Editing a nanobody against UPF0225 protein CWE24_11280

The target is UPF0225 protein CWE24_11280, or possibly one domain of it: MNKPVSKKCPCGGGKYAKCCEPFHTGTKLPRTPEELMRSRYSAYARGLTEYVRSSWHPSTLPEGLTLEDNPEWLQLQIIATGSHGNRGYVHFKAYFQVDDDIGVMEEQSHFVREQGRWYYLEGEVVDA

The starting nanobody, numbered sequentially along its chain: QVQLVESGGGLVQAGGSLRLSCGASGTLSSESIMGWYRQASGKQRELVASINGGGNTNYADSVKGRFTISRDNAKNTVYLQMNSLKPEDTAVYYCKAEDFIHLRALTYWGQGTQVTVSS

The two are predicted to dock like this:
């Protein structure tokens, strides 16, 4: 039997139906780098591969993107955000489960807006 | 793009020791997990030992007390000290690195190095 699906949004922004689901169904478009980042994190956590692909800028989209081997994502912590014109960033930590360990990745993600839509462009590891 | 290169394999008599090294050609995050797997002829590849960036280790029961994994994060290198070797340890030993970056798990494997333990 499948485990019950939580009504909470993986990104921590409340109920999924009122947080990231509208972005995933295409009812709304993210208006800021932070909204996009939260929606992408939630898509990773829920295995929504097409949302992850479609929100990725084509110039940096990996060939053969799959989420089959991704870890269980446990928590998103937004540390800082910013934007200027059509560029933005989100600095975050994401916690994940691997076997008996809990890991954390820390990244500064960079985003661009083209034709009114925000896209993930690339990220860099943060050694804080 | 990370490439893993193993070294240190060879032929050794039972009771002997070998030290395997695996160097990464690219940068791995501090949260990456590196480890050693082995595959004996006709068997499935199995975990031997793993170590994360914080130094937490995991060992297969068959090698506990005989093998020690260690990691030099500055050199992006993982080592496997294999003591009290037995013929049953004969296998191809593979280095693995798993990095958690861009909300993905990225897996890298080395080409493998043969370890042969003679009676």

All structures here, and all verdicts on whether an edit strengthens, weakens or preserves binding, are computed rather than measured.

1. Q: What do Glu98→Ile and Arg104→Leu, both in CDR3, do to the starting nanobody? A: They bring a predicted gain, and this variant becomes the working design. Glu98 had no stable contact, whereas Ile98 rests against the target's Val98. Leu104 keeps the arginine's contacts with target Tyr44 and Leu65 and adds Pro62. Both sites are nonpolar, so they plausibly suit hydrocarbon better than charge. The binder also shifts: its Glu31 leaves target Val104 for Met105 and Val125, and its Tyr37 hydrogen-bonds to target Asp99. Neither edit can be credited alone.

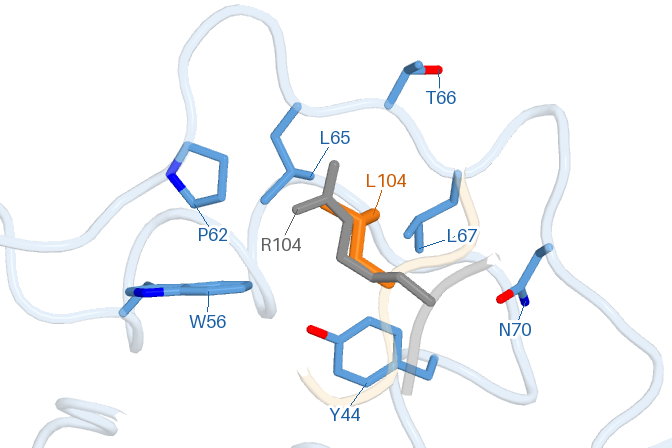
Arg104→Leu near target Tyr44, Pro62 and Leu65, with the old side chain gray, the new one orange and the target's residues blue. Here and below, any dashes link polar atoms that lie close in one sampled model; some don't hold up in repeat predictions, and the text doesn't count them.

2. Q: How does the working design respond to Ser50→Gly in CDR2 with Leu103→Pro in CDR3? A: Predicted affinity is much lower, and both edits are dropped. Ser50 hydrogen-bonded to target Asp101, and Leu103 sat in a pocket formed by target Tyr41, Tyr44, Trp73, Phe92 and Met105. The variant cannot be placed reliably, so its contacts are unknown. Glycine lacks the hydroxyl, and proline is short and constrains the backbone; either could matter.

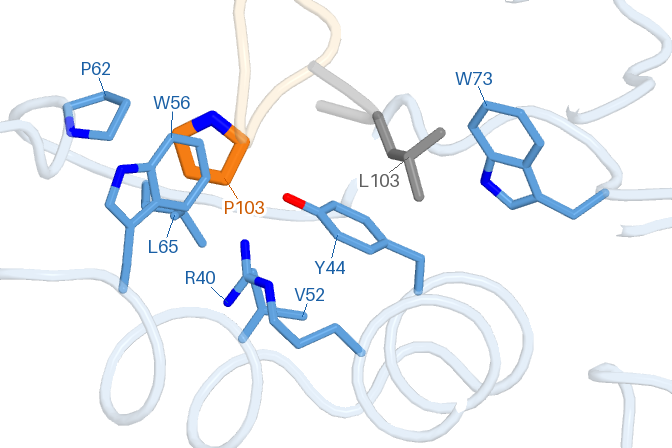
Leu103→Pro, laid onto the earlier design's pose, near target Tyr44, Leu65 and Trp73.

3. Q: What follows from Ser30→Ala in CDR1 with Leu103→Lys? A: The predicted loss is large, so the working design stands. No dependable binding geometry emerges. Ser30 only grazed target Val125, which makes Lys103 the likelier cause: burying a charge in leucine's largely aromatic pocket would mean stripping away its water.

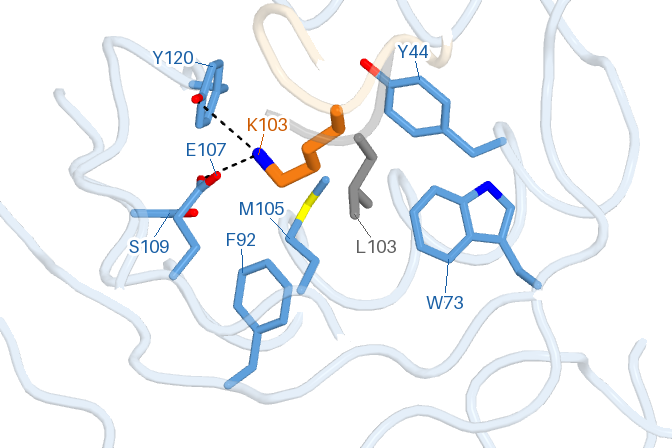
Leu103→Lys with target Tyr44, Trp73, Phe92 and Met105.

4. Q: What is the effect of Glu31→Gln in CDR1 with Ile98→Val and His102→Gly in CDR3? A: Predicted binding is improved, and all three edits carry forward. Gln31 still meets target Met105 and Val125, and the binder's Val98 still meets the target's Val98. His102 lay against target Met37, Tyr44, Phe92, Glu107 and Tyr120 and hydrogen-bonded to Glu107, while glycine only brushes Met105, Glu107 and Tyr120. Meanwhile the binder's Leu104 reaches target Trp56, and its Ile33 regains target Val98. Removing the ring may let the loop settle better, though that edit is not isolated.

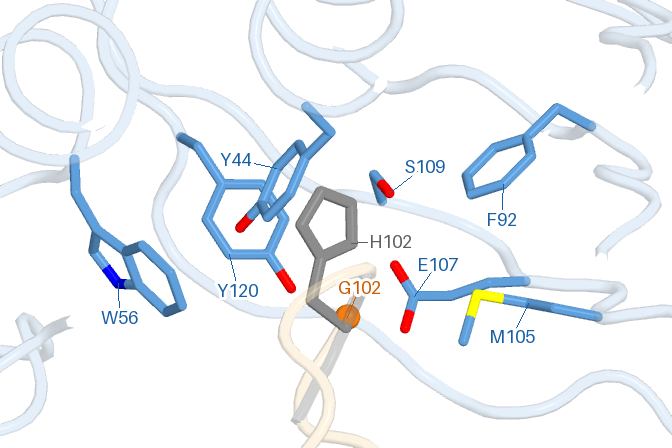
His102→Gly near target Tyr44, Phe92, Glu107 and Tyr120.

5. Q: How does a variant with Gly102→Ala and Leu104→Ile compare? A: It is a poorer predicted binder and is set aside. Ala102 leans on target Trp56 and Tyr120. Ile104 keeps target Tyr44, Trp56 and Leu65 but misses Pro62, perhaps because it branches closer to the backbone. The binder's Thr107 loses target Asp69, although its Gln31 gains a hydrogen bond to the backbone of target Glu106. These mixed changes do not clearly explain the loss.

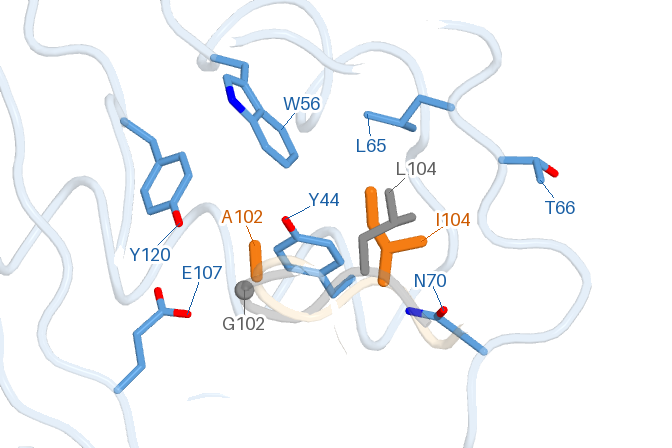
Leu104→Ile and Gly102→Ala with target Tyr44, Trp56, Leu65 and Tyr120.

6. Q: What happens with Gly102→Phe and Leu103→Val? A: The pair is expected to hurt badly and is not kept. The model finds no convincing placement. A phenyl ring may crowd the spot where glycine skimmed target Met105, Glu107 and Tyr120, although histidine did fit there earlier. Valine also shortens the side chain lying among target Tyr41, Tyr44, Trp73 and Phe92.

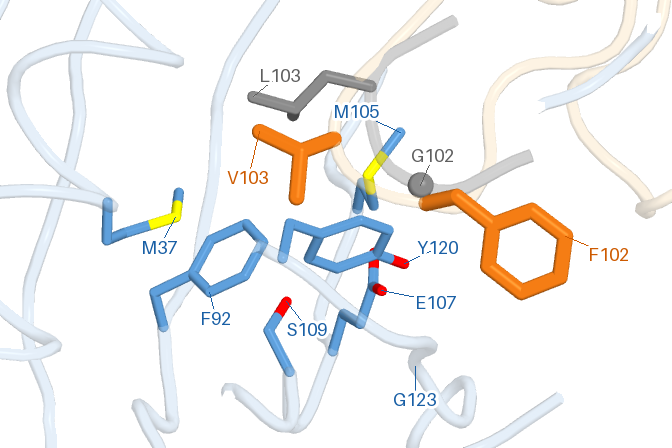
Leu103→Val and Gly102→Phe near target Phe92, Met105, Glu107 and Tyr120.

7. Q: And if Leu103→Val is paired with Gln31→Leu? A: Predicted binding is sharply reduced, and the working design stays. Leu31 meets target Met105 and Val125 just as glutamine did. Val103 retains target Tyr44, Trp73 and Phe92 but falls short of Tyr41. This suggests that nonpolar character is not enough, and that the pocket also needs leucine's reach.

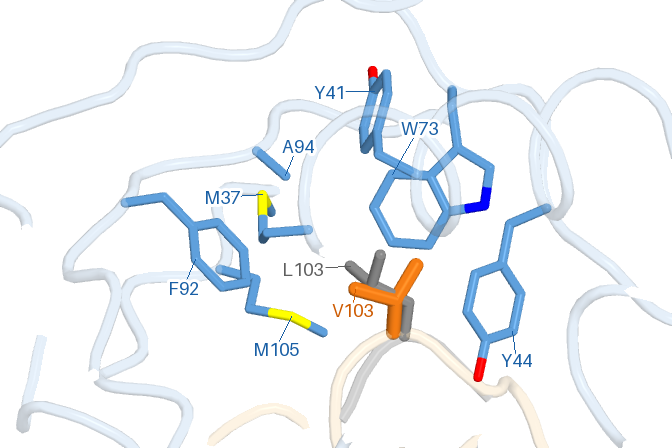
Leu103→Val among target Tyr41, Tyr44, Trp73 and Phe92.

8. Q: What comes of Phe100→Val with Leu103→Arg, both in CDR3? A: A large predicted loss rules the variant out. Phe100 covered the target's strand residues Trp73, Phe96 and Met105, beside Leu103's pocket. The new complex is too uncertain to read, but valine offers less surface than a ring, and arginine would bring charge into a nonpolar site.

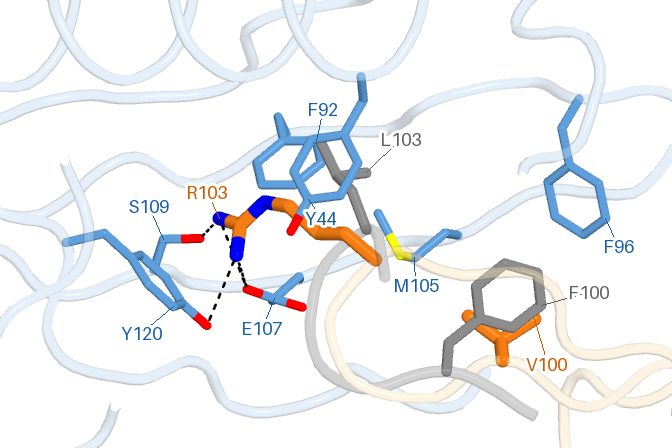
Leu103→Arg and Phe100→Val with target Tyr44, Phe92, Phe96 and Met105.

9. Q: How do Asn58→Tyr in CDR2 and Gly102→Tyr and Ala105→Lys in CDR3 fare together? A: Predicted affinity is far lower, and none is retained. Asn58 hydrogen-bonded to target Asp101 and the backbone of Asp100, Gly102 made only light contact, and Ala105 touched target Pro71. With no trustworthy model of the variant, disrupted hydrogen bonds at 58 and crowding at 102 are only possible explanations.

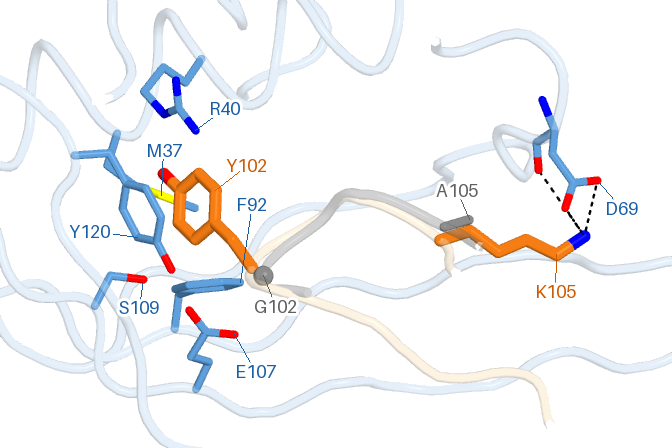
Gly102→Tyr and Ala105→Lys near target Asp69, Phe92, Glu107 and Tyr120.

10. Q: What do the CDR3 edits Ile101→Arg and Leu103→Thr do? A: They are expected to hurt greatly and are discarded. Ile101 rested on target Trp56; arginine instead meets Pro62 and hydrogen-bonds to the backbone of Thr60. Thr103 keeps target Tyr44, Trp73 and Phe92 and touches Met105, but loses Tyr41, while the binder's Phe100 loses Met105. Threonine is short like valine, and polar too, so it probably fills the pocket poorly.

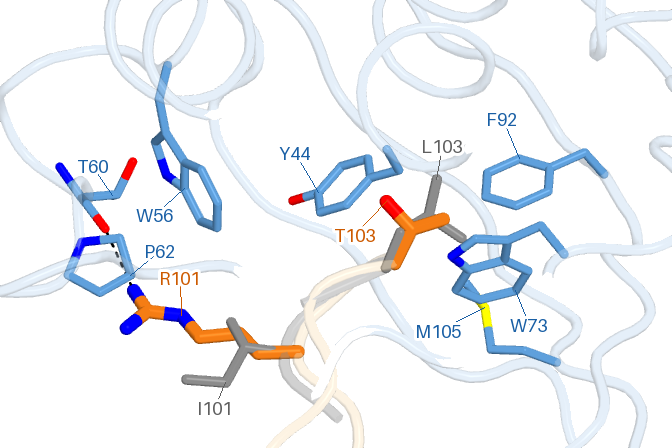
Leu103→Thr and Ile101→Arg with target Tyr44, Trp56, Thr60, Pro62 and Trp73.

11. Q: What about Phe100→Trp with Leu103→Tyr? A: This is a much poorer predicted binder, so the working design holds. No reliable arrangement is found. The original side chains both contacted target Trp73, and enlarging them together may overfill that shared space, however well aromatic rings suit it chemically.

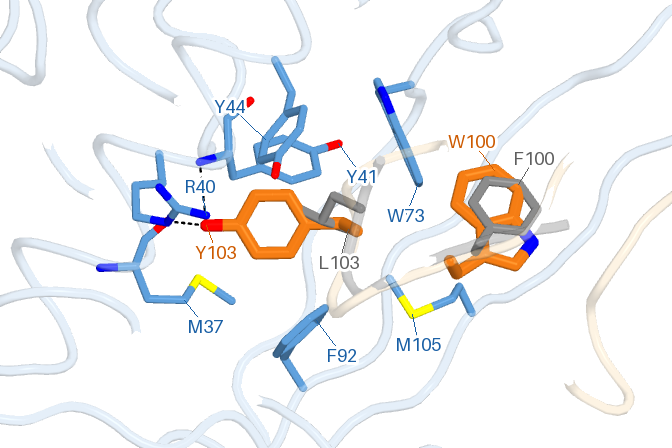
Leu103→Tyr and Phe100→Trp near target Tyr41, Tyr44, Trp73 and Phe92.

12. Q: How does Ile101→Val with Leu103→Val turn out? A: Predicted binding is greatly reduced, and both edits are rejected. Val101 gives up target Trp56 and finds no steady partner. Val103 again misses target Tyr41, and the binder's Leu104 slips off Pro62. Shortening both side chains seems to loosen the loop's fit.

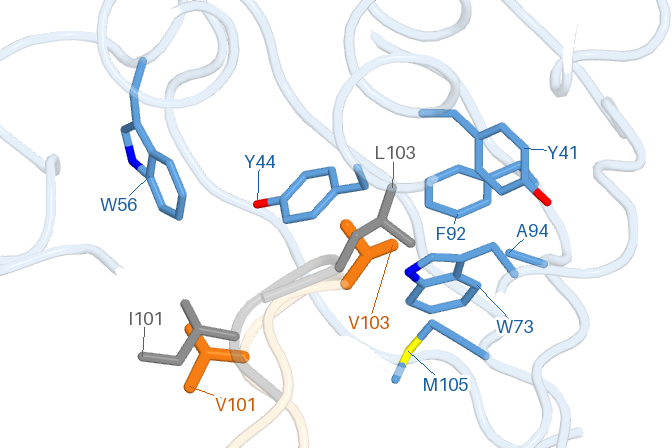
Leu103→Val and Ile101→Val with target Tyr41, Tyr44, Trp56 and Trp73.

13. Q: What results from Ala105→Arg and Leu106→Tyr in CDR3? A: They are expected to help, and both join the working design. Ala105 touched target Pro71; arginine instead lies along Asp69 and hydrogen-bonds to its backbone, where a positive charge plausibly suits the acidic loop. Position 106 trades a faint contact with target Asp69 for one with Pro62. The binder's Gly102 gains a backbone hydrogen bond to target Tyr44, Phe100 gains Pro71 and Leu103 gains Met105. However, the binder's Ile33 and Val98 leave target Val98, and its Ile101 leaves Trp56. The benefit may come partly from this reseating.

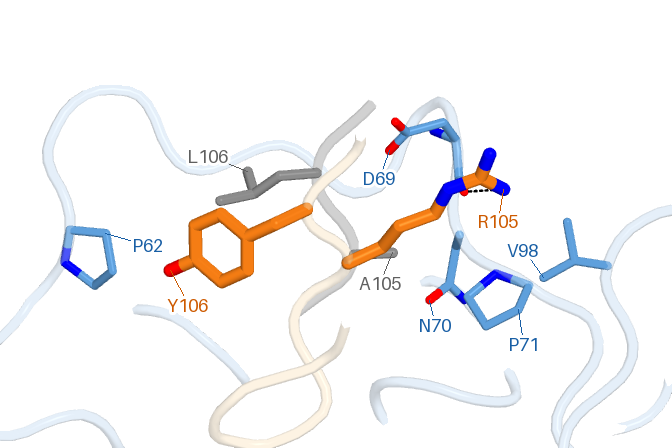
Ala105→Arg and Leu106→Tyr near target Pro62, Asp69 and Pro71.

14. Q: What do Gln31→Leu and Ser32→Ala do in CDR1? A: Predicted affinity is higher, and the pair is adopted. Gln31 was by now only grazing target Val104, Asp127 and Ala128, whereas leucine nestles against the strand at Val104, Met105 and Glu106. Position 32 has no stable contact before or after, so added nonpolar contact at 31 is the likelier reason. This also points to Val103 as the trouble in variant 7, though the background differs.

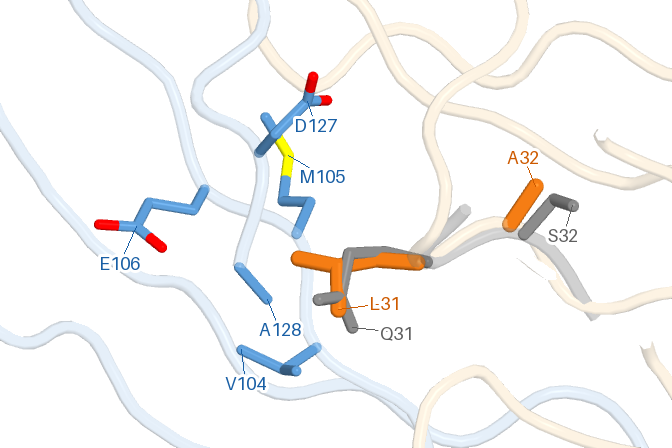
Gln31→Leu and Ser32→Ala with target Val104, Met105 and Glu106.

15. Q: What is the outcome of Ile33→Asn in CDR1 with Leu103→Phe and Tyr106→Leu? A: The variant suffers a large predicted loss and is not kept. Asn33 abandons isoleucine's contacts with target Phe96 and Asp101. Phe103 keeps target Met37, Tyr41, Tyr44, Trp73 and Phe92 but exchanges Met105 for Ala94, and Leu106 brushes Asp69 instead of Pro62. The binder shifts, and although its Ile101 and Arg105 gain contacts, its Leu31 comes off the target strand. A bulkier pocket residue, the loss of Ile33, or both may be responsible.

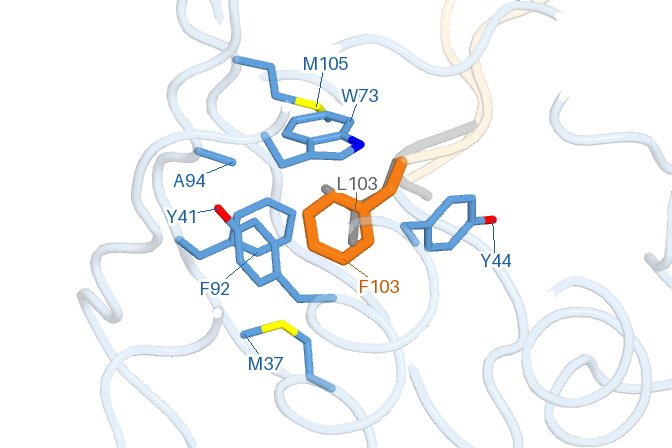
Leu103→Phe among target Met37, Tyr41, Tyr44, Trp73, Phe92 and Ala94.

The best design is variant 14, a far better predicted binder than the start, with a confidently modelled interface. It carries Glu31→Leu, Ser32→Ala, Glu98→Val, His102→Gly, Arg104→Leu, Ala105→Arg and Leu106→Tyr.

Its sequence is: QVQLVESGGGLVQAGGSLRLSCGASGTLSSLAIMGWYRQASGKQRELVASINGGGNTNYADSVKGRFTISRDNAKNTVYLQMNSLKPEDTAVYYCKAVDFIGLLRYTYWGQGTQVTVSS

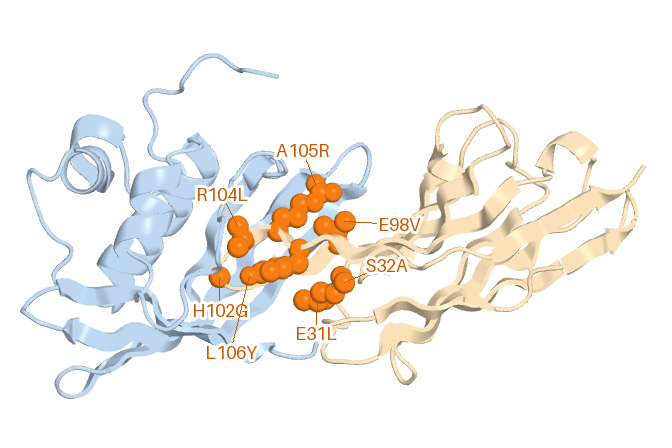
The whole final complex, with the target pale blue, the binder pale orange and side chains that differ from the start as orange spheres.

For this target, the predictions favor a mostly nonpolar CDR3 centered on Leu103, which sits among target Met37, Tyr41, Tyr44, Trp73, Phe92 and Met105. Every variant replacing it has a large predicted loss, though each includes other edits. Around it, they favor the binder's Phe100 over target Pro71, Trp73, Phe96 and Met105, and its Leu104 against target Tyr44, Trp56, Pro62 and Leu65. Glycine is preferred at 102, where the backbone hydrogen-bonds to target Tyr44, Glu107 and Tyr120, and arginine at 105, beside target Asp69.

Outside CDR3, the favored design has nonpolar Leu31 on the target's Val104 to Glu106 strand and Ile33 on target Phe96. Small polar side chains in CDR2 (Ser50, Asn52 and Asn58) hydrogen-bond to the target's Asp100 to Ile102 stretch. The predictions argue against shorter, polar, charged or aromatic residues at 103 and, less firmly, against rings at 102, resizing Phe100 or giving up the CDR2 hydrogen bonds.